The target is the ribosomal protein L7Ae/L30e/S12e/Gadd45 domain-containing protein from the Terrabacteria group.

Target sequence: MNRNKVLGDLGLARRANKLILGEIAAWELMKKGKAILAFLASDAGKNTSKRLVDKSTTYQVRLIRDFTAVELEQAVGLANIKVIALADAQFAQLLIQAIDE

Starting antibody Fv, with heavy (HC) and light (LC) chains each numbered sequentially: VH: QVQLVQSGAEVKKPGSSVKVSCKASGYTEYPYLFNWVRQAPGQGLEWMGEIFLPLDLTYYNEKFKAKATITADKSTSTAYMELSSLRSEDTAVYYCAREFEDEEEYFDYWGQGTTVTVSS VL: DIQMTQSPSSLSASVGDRVTITCRASQDDEMEYNWYQQKPGKAPKLLIYYASNRVSGVPSRFSGSGSGTDFTFTISSLQPEDIATYFCQQDHGSYRTFGGGTKVEIK

Folding the sequences together gives this model.
């Protein structure tokens, strides 16, 4: 995984308005079959983590848990970010390439 | 606190239309989803449809697809439902609702309901 | 083409009785099931989500269970303030369906 590239690409996706932010929005995206990729802060609370892991498993959405809330917040320039999802194929592919390196 | 405030009661004649509003106020980052639910007098709940704001997707119960048009204005955090070609059987209470999470707790919020009465 | 049936449509029980309401699907879709309470003249209120999770602040006498095609909602000891209509709801993600409701009254 190229951690710095993943965080940089999240910032680009944020500026392009391609990030879906928050647990509820991510769940709806997964339930609708539109979620390609999701991020869950590694230090998110127990209930949030269980719900997100269960949903991502059920809907077969790749879930990235390698970043703390602070790392995600700094990458996207927003406070209180625990969950991020993507429906945009181009940004999801960009992120997956960085994750797989 | 998150609240959903709906527009006031309406009395309408058959053949007219009505537009019900539902404004989200409080401290959500974004209202993600608005559901519309109907309840005719003495009857149960019927899901009419929803709007999912992050992707501007609208889904309808097939029963109401020709009757209702659901829209939203993201800048004011307001959802709308317009009912066309009103008939007496459209007399009902119309609710908007959404789900919310705060501090790892799961809640729902419902508007107070908007009574639409269709009479000649 | 999933059919959902809530039963009974009404019931009458004494204070302290155990009350059970069922919601049945025609096939196992692994859908999300929720339970709502509606008191007369009020908007509905979510009590149970994902079949068995109690919303914060909901009394422990309310519970939900089930999997596959059969889901139940239970009030372990009926109280006077529990007079209401109860609805199950099936959540498909882009489509939602309410059950027909169960009106609960005190004998």
């Amino acid at each position: 995984m190229n951690r710095n590239k993943v965080l940089g690409d999240l910032g680009l996706a944020r500026r392009a308005n391609k990030l879906i932010l928050g647990e509820i929005a991510a769940w709806e995206l997964m339930k609708k079959g539109k979620a390609i990729l999701a991020f869950l802060a590694s230090d998110a609370g127990k209930n949030t983590s269980k719900r997100l892991v269960d949903k991502s498993t059920t809907y077969q959405v790749r879930l990235i848990r390698d970043f703390t809330a602070v790392e995600l917040e700094q990458a996207v320039g927003l406070a209180n970010i625990k969950v991020i999802a993507l429906a945009d194929a181009q940004f999801a592919q960009l992120l997956i390439q960085a994750i797989d390196e | 606190q998150v609240q959903l405030v709906q527009s006031g009661a309406e009395v309408k004649k058959p053949g007219s239309s009505v537009k019900v509003s539902c404004k989200a106020s409080g401290y959500t980052e974004y209202p993600y989803l608005f559901n519309w639910v109907r309840q005719a007098p003495g009857q149960g709940l019927e899901w009419m449809g929803e709007i999912f704001l992050p992707l501007d997707l609208t889904y309808y119960n097939e029963k109401f697809k020709a009757k209702a048009t659901i829209t939203a204005d993201k800048s004011t955090s307001t959802a709308y439902m317009e009912l066309s070609s009103l008939r007496s059987e459209d007399t009902a209470v119309y609710y908007c609702a959404r789900e919310f999470e705060d501090e790892e707790e799961y809640f729902d919020y419902w508007g107070q309901g908007t009574t639409v009465t269709v009479s000649s | 083409d999933i059919q959902m049936t809530q039963s009974p449509s009404s019931l009458s029980a004494s204070v302290g009785d155990r009350v059970t309401i069922t919601c049945r699907a025609s096939q196992d879709d692994e859908m999300e099931y929720n339970w709502y309470q509606q008191k007369p003249g009020k908007a509905p209120k979510l009590l149970i989500y994902y079949a068995s999770n109690r919303v914060s602040g909901v009394p422990s006498r309310f519970s939900g269970s089930g999997s596959g095609t059969d889901f139940t909602f239970t009030i372990s000891s009926l109280q006077p303030e529990d007079i209401a209509t109860y609805f199950c709801q099936q959540d498909h993600g882009s489509y939602r369906t309410f059950g027909g409701g169960t009106k609960v009254e005190i004998k």

All structures and binding changes here are a model's predictions for each variant, not measurements.

Step 1 makes the substitutions HC Y59D and HC Y106W, and by the model the variant is more likely to bind. HC Tyr59, in CDR-H2, only rests against target Lys32, whereas Asp forms a salt bridge with it. In CDR-H3, Trp keeps the tyrosine's contacts with target Ile24 and Trp27 and extends to target Glu23, making a hydrogen bond. Either the charge pairing or the larger ring could explain the gain. This variant becomes the template, the best design so far, on which further substitutions are made.

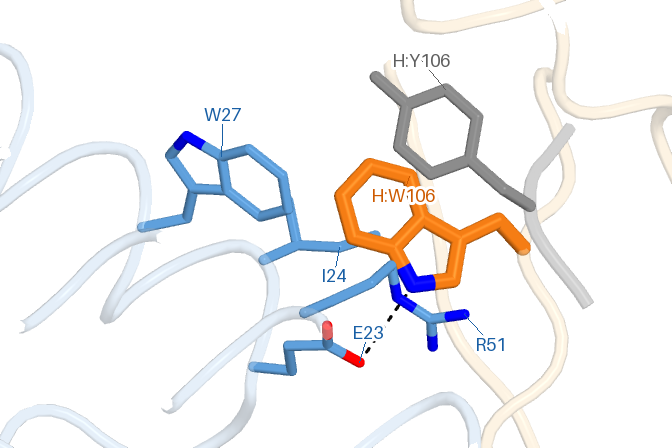
HC Y106W beside target Glu23, Ile24, Trp27 and Arg51, with the old side chain gray, the new one orange and the target's residues blue. In every panel, a dashed line is a polar contact in that particular model; the text follows the consensus of the predictions, so the two can differ.

Step 2 pairs HC E101Y with LC D91V, leaving the antibody far less likely to bind, by the model. In the template, HC Glu101 hydrogen-bonds to the backbone of target Glu23 and Ile24, despite the like charge nearby, and LC Asp91 in CDR-L3 forms a salt bridge with target Lys31. The variant cannot be placed reliably on the target, so the cost of removing each acid is unknown.

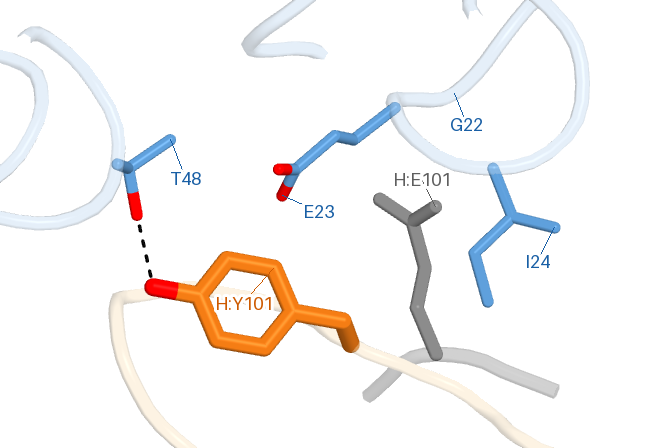
HC E101Y near target Gly22, Glu23, Ile24 and Thr48.

With HC L57W and HC W106R in step 3, the model finds binding much less likely. HC Leu57 only grazes target Lys32, while HC Trp106 lies against target Glu23, Ile24 and Trp27. Arg might suit the glutamate but would replace a broad ring beside hydrophobic side chains. This remains conjecture, since no dependable complex emerges.

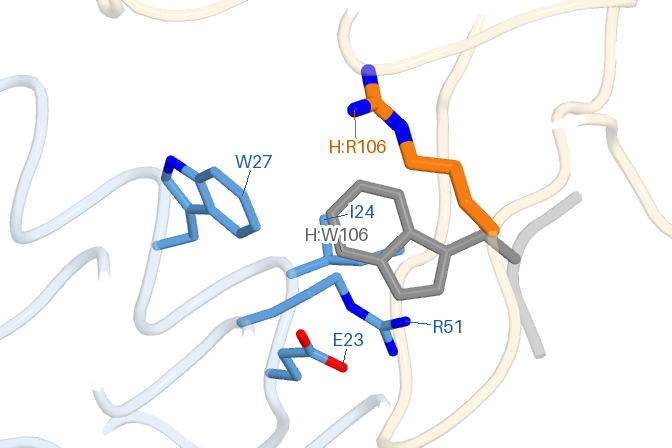
HC W106R near target Glu23, Ile24, Trp27 and Arg51, with the variant laid onto the template's pose.

Step 4 introduces LC N53L alone, which makes binding more likely in the model. The CDR-L2 asparagine has no consistent partner. Leu settles against target Arg51, as does neighboring LC Tyr50. Arginine has a long hydrocarbon stem beneath its charged tip, and covering it with a nonpolar group plausibly helps. The substitution joins the template.

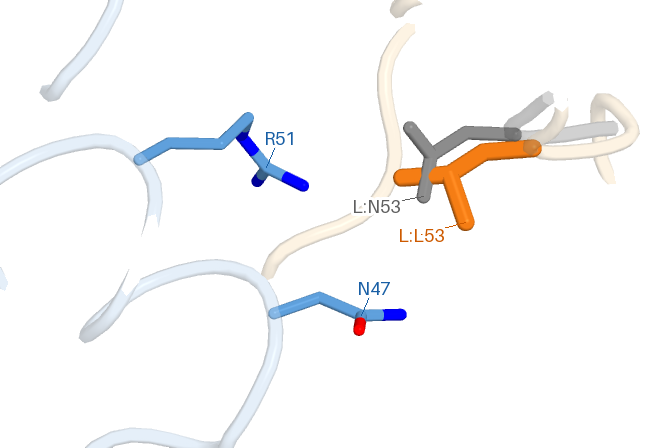
LC N53L near target Asn47 and Arg51, with the previous binder laid onto the new pose.

In step 5, HC Y30W and LC Y50W give a variant that the model rates less likely to bind. At HC position 30, in CDR-H1, Trp keeps the contact with target Leu21 and adds target Leu78. At LC position 50, it spreads from target Arg51 onto Trp27 and Lys55. The contacts do not explain the decline, but they show that touching more of the target is not enough. The template stays.

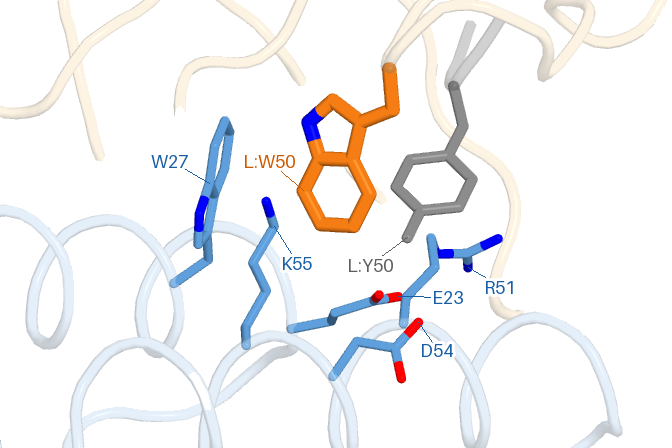
LC Y50W among target Trp27, Arg51, Asp54 and Lys55.

Step 6 combines HC Y30D with HC F52Y, and predicted binding becomes less likely. Asp loses the tyrosine's contact with target Leu21. HC Tyr52 keeps the phenylalanine's place against target Ala25, Glu28, Leu29 and Lys32 and adds a hydrogen bond to the Ala25 backbone. The lost ring at HC position 30 is the more visible cost, though burying a hydroxyl can also carry a penalty.

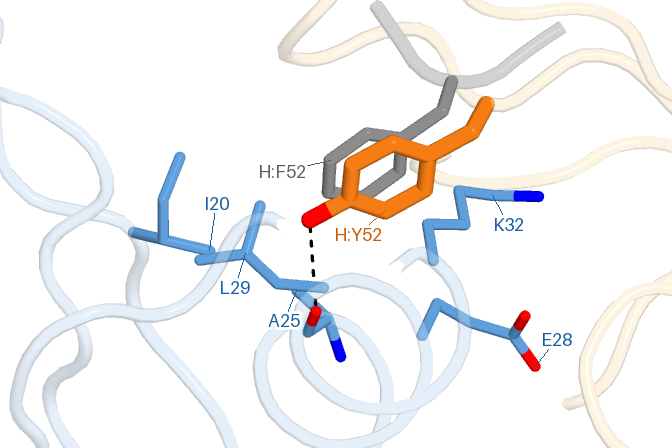
HC F52Y beside target Ala25, Glu28, Leu29 and Lys32.

After LC D91P and LC R96Y in step 7, the antibody is about as likely to bind as before, by the model. LC Asp91 and LC Arg96 form salt bridges with target Lys31 and Glu28 respectively, but each also sits near a like charge. Pro instead leans on target Trp27, and Tyr hydrogen-bonds to both charged target residues. A neutral pair seems able to stand in for this mix of attraction and repulsion, but neither substitution is kept.

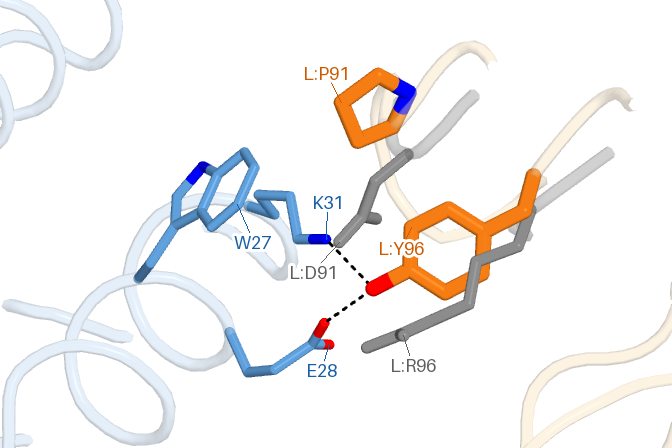
LC R96Y and LC D91P facing target Trp27, Glu28 and Lys31.

Step 8 brings HC L33V and LC E32D, a combination the model judges more likely to bind. Val touches target Glu28 just as Leu does. In CDR-L1, LC Glu32 lies against target Trp27 in the current template, whereas the shorter Asp forms salt bridges with target Lys31 and Lys55. Nearby LC Glu30 also engages target Lys55 and Thr58. Better placement of negative charge is a plausible cause, although Val may contribute. Both substitutions enter the template.

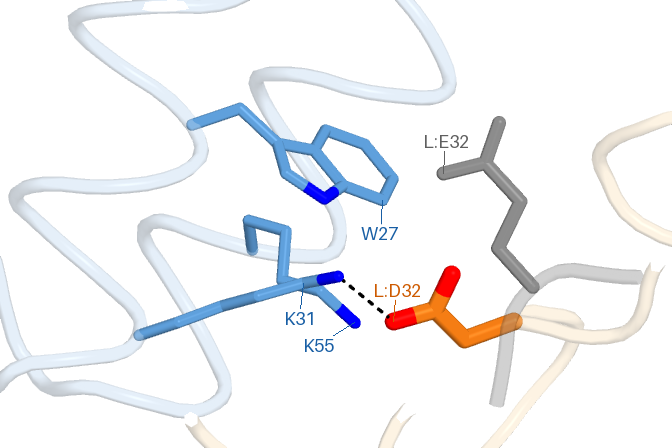
LC E32D near target Trp27, Lys31 and Lys55.

Step 9 tests HC E104D alone, and the result is less likely to bind, by the model. The CDR-H3 glutamate forms a salt bridge with target Lys82 and hydrogen bonds with target Thr48 and the Gly45 backbone. Asp, one carbon shorter, bonds to target Asn47 and Thr48 but loses Lys82, and the contact between HC Pro54 and target Ile20 also disappears. Reach appears to matter here as well as charge, so Glu stays.

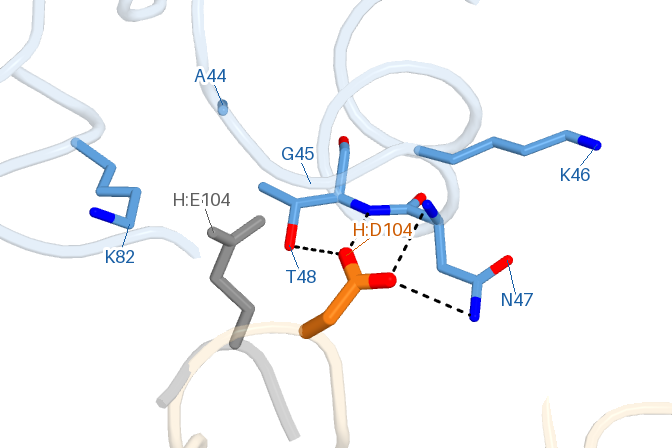
HC E104D near target Gly45, Asn47, Thr48 and Lys82.

HC P54W and HC L57D, both in CDR-H2, make up step 10 and lower the modelled likelihood of binding. Trp touches target Ile20, as Pro does. Asp trades the leucine's contact with target Lys34 for salt bridges to target Lys32 and Lys34, while LC Ser94 loses its hydrogen bond to that Lys32. The new charge pairs may not repay that loss, or the loop may depend on proline's rigidity.

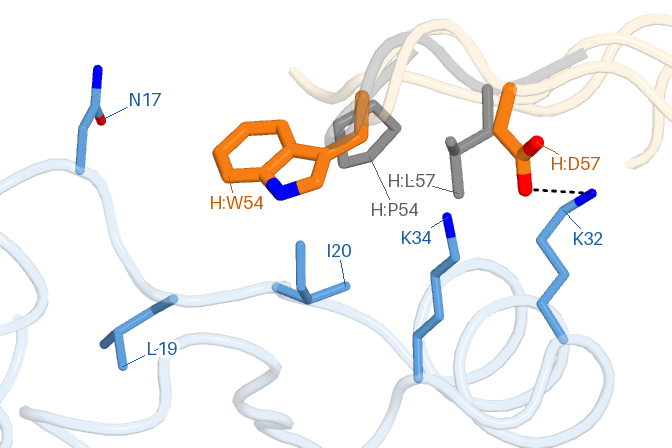
HC L57D and HC P54W near target Ile20, Lys32 and Lys34.

For step 11, with HC E29P and LC D32M, the model again calls binding less likely. Neither residue at HC position 29 holds a lasting contact. Met lies against target Trp27 and gives up the aspartate's salt bridges to target Lys31 and Lys55, and LC Glu30 lets go of target Lys55 and Thr58. This nearly reverses the contact changes of step 8, suggesting that these lysines favor a well-placed acid, though an effect of Pro cannot be excluded.

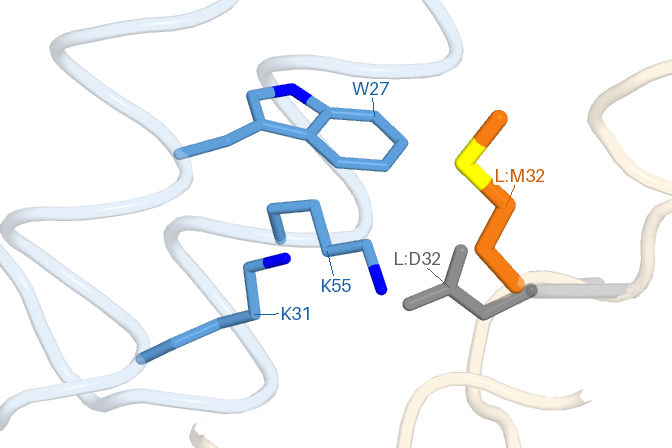
LC D32M near target Trp27, Lys31 and Lys55.

Step 12 applies HC E104H and HC W106Y, and by the model the variant is far less likely to bind. His keeps none of the glutamate's bonds around target Gly45, Thr48 and Lys82. Tyr touches only target Ile24, where Trp also reaches target Glu23, Trp27 and Arg51. HC Tyr30 slips off target Leu21 and Ile81 too. Weakening both CDR-H3 anchors together probably accounts for the size of the drop.

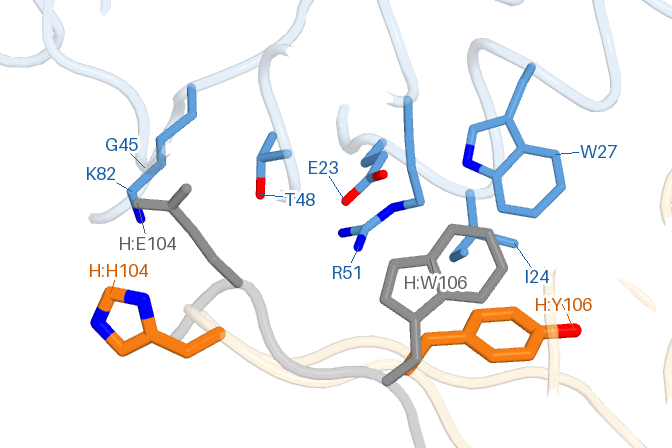
HC W106Y and HC E104H near target Glu23, Ile24, Trp27, Thr48 and Lys82.

The substitution in step 13, HC P31D, leaves the predicted likelihood of binding essentially unchanged. Neither side chain at this CDR-H1 position stays in touch with the target, so the added charge has no evident partner. The template keeps Pro.

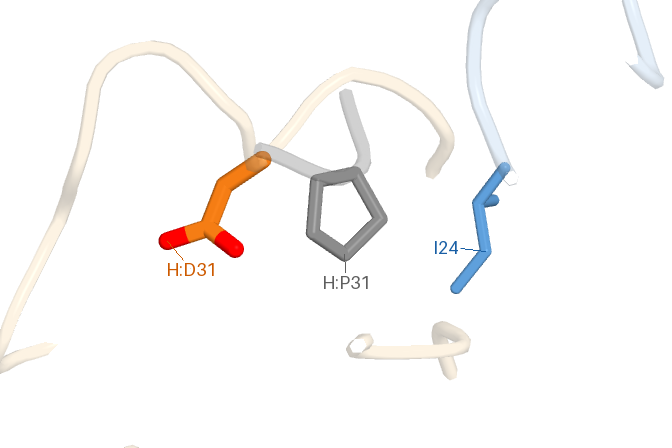
HC P31D with target Ile24 nearby.

In step 14, HC Y30F and HC W106L make the antibody less likely to bind, according to the model. HC Tyr30 now lies against target Leu21, Gly22 and Ile81 and hydrogen-bonds to the backbone of target Asn80. Phe, lacking the hydroxyl, holds none of these contacts. Leu merely brushes target Trp27, leaving most of the tryptophan's surface uncovered. Hydrophobic character alone seems insufficient, though the losses cannot be separated.

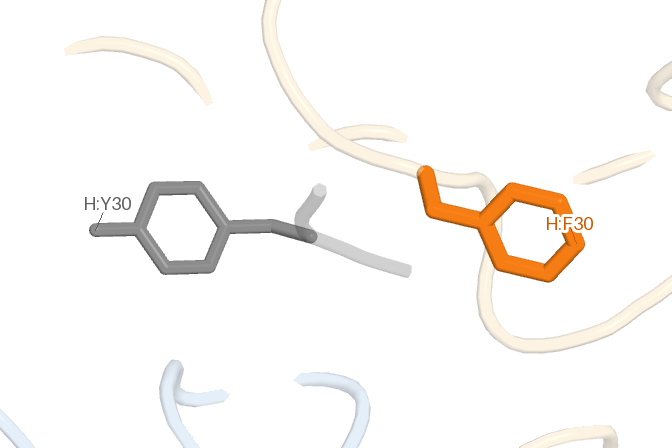
HC Y30F, with the previous binder laid onto the new pose and no target residue close enough to draw.

Step 15 makes only HC L57Y, and the model considers it less likely to bind. Tyr retains the leucine's contact with target Lys34 and extends to target Lys32. However, LC Ser94 loses its hydrogen bond to that lysine, as in step 10, and LC Glu30 no longer rests on target Thr58. A new group reaching toward target Lys32 may disturb partners already there. HC Leu57 remains.

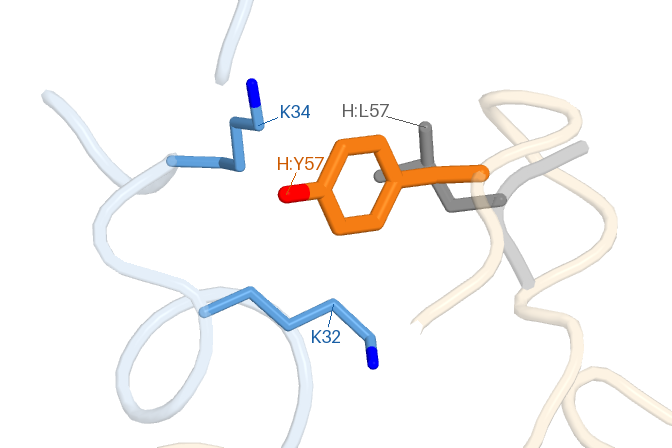
HC L57Y beside target Lys32 and Lys34.

Step 16 joins LC Y50I to LC D91Y, and binding is less likely by the model. Ile still touches target Arg51 but loses the tyrosine's contact with target Trp27 and its hydrogen bond to target Asp54. LC Tyr91 lies on target Trp27 in place of the salt bridge to target Lys31, and LC Glu30 loses its bonds to target Lys55 and Thr58. Since step 7 tolerates replacing LC Asp91 in another pairing, the lost LC Tyr50 or the new ring's bulk may matter more than the charge.

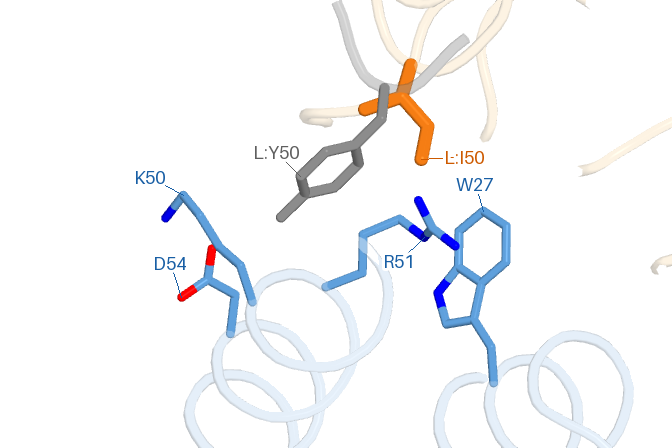
LC Y50I near target Trp27, Arg51 and Asp54.

With HC V33H and HC P54W, step 17 yields a variant far less likely to bind in the model's view. His still touches target Glu28, but Trp loses the proline's contact with target Ile20. HC Phe52 also separates from target Leu29, and HC Tyr30 from target Ile81. The bulkier rings may displace the surrounding loops, and neither is kept.

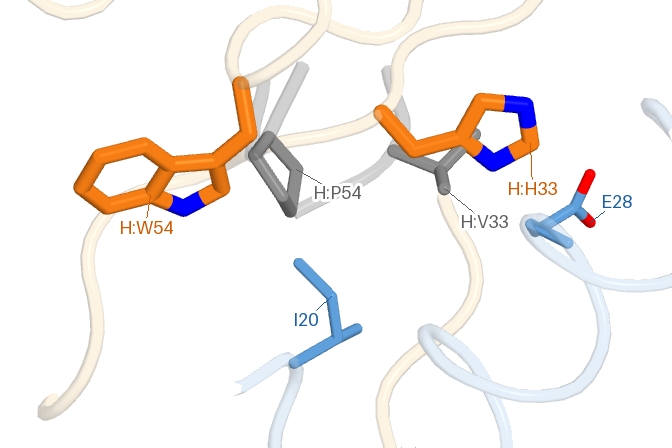
HC P54W and HC V33H near target Ile20 and Glu28.

The best design is the template from step 8, carrying HC L33V, Y59D and Y106W with LC E32D and N53L. By the model it is far more likely to bind than the starting antibody, and its interface is predicted with confidence.

Final sequence: VH: QVQLVQSGAEVKKPGSSVKVSCKASGYTEYPYVFNWVRQAPGQGLEWMGEIFLPLDLTDYNEKFKAKATITADKSTSTAYMELSSLRSEDTAVYYCAREFEDEEEWFDYWGQGTTVTVSS VL: DIQMTQSPSSLSASVGDRVTITCRASQDDEMDYNWYQQKPGKAPKLLIYYASLRVSGVPSRFSGSGSGTDFTFTISSLQPEDIATYFCQQDHGSYRTFGGGTKVEIK

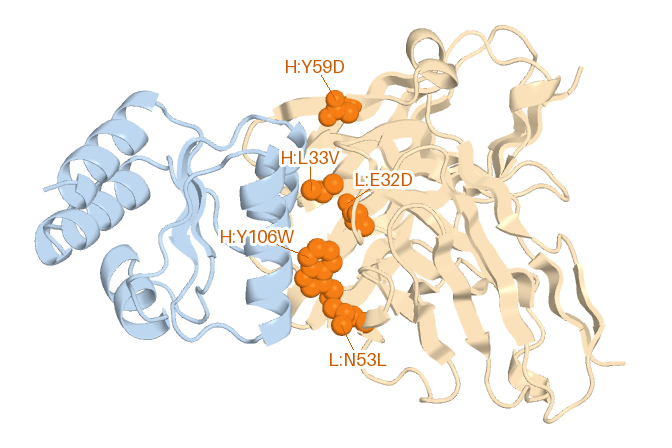
The final complex, with the target pale blue, the binder pale orange and the side chains that differ from the start as orange spheres.

Against this target, the predictions favor acids of the right length facing its lysines: HC Asp59 for target Lys32, LC Asp32 and LC Glu30 for target Lys31 and Lys55, and the longer HC Glu104 for target Lys82. HC Glu101, which bonds to the target backbone, also seems worth keeping.

They also favor Trp at HC position 106, across target Glu23, Ile24, Trp27 and Arg51, and tyrosines that both pack and hydrogen-bond at HC position 30 and LC position 50. HC Phe52 covers the target helix from Ala25 to Lys32, and nonpolar LC Leu53 suits the area around target Asn47 and Arg51. Most of these preferences rest on paired substitutions; only LC Leu53, HC Glu104 and HC Leu57 are supported by substitutions made alone.

The predictions argue against large rings at HC positions 33, 54 and 57, against shortening HC Glu104, and against adding contacts at the expense of existing polar bonds. HC position 31 and the LC 91 and 96 pair tolerate the changes tried, without a predicted gain.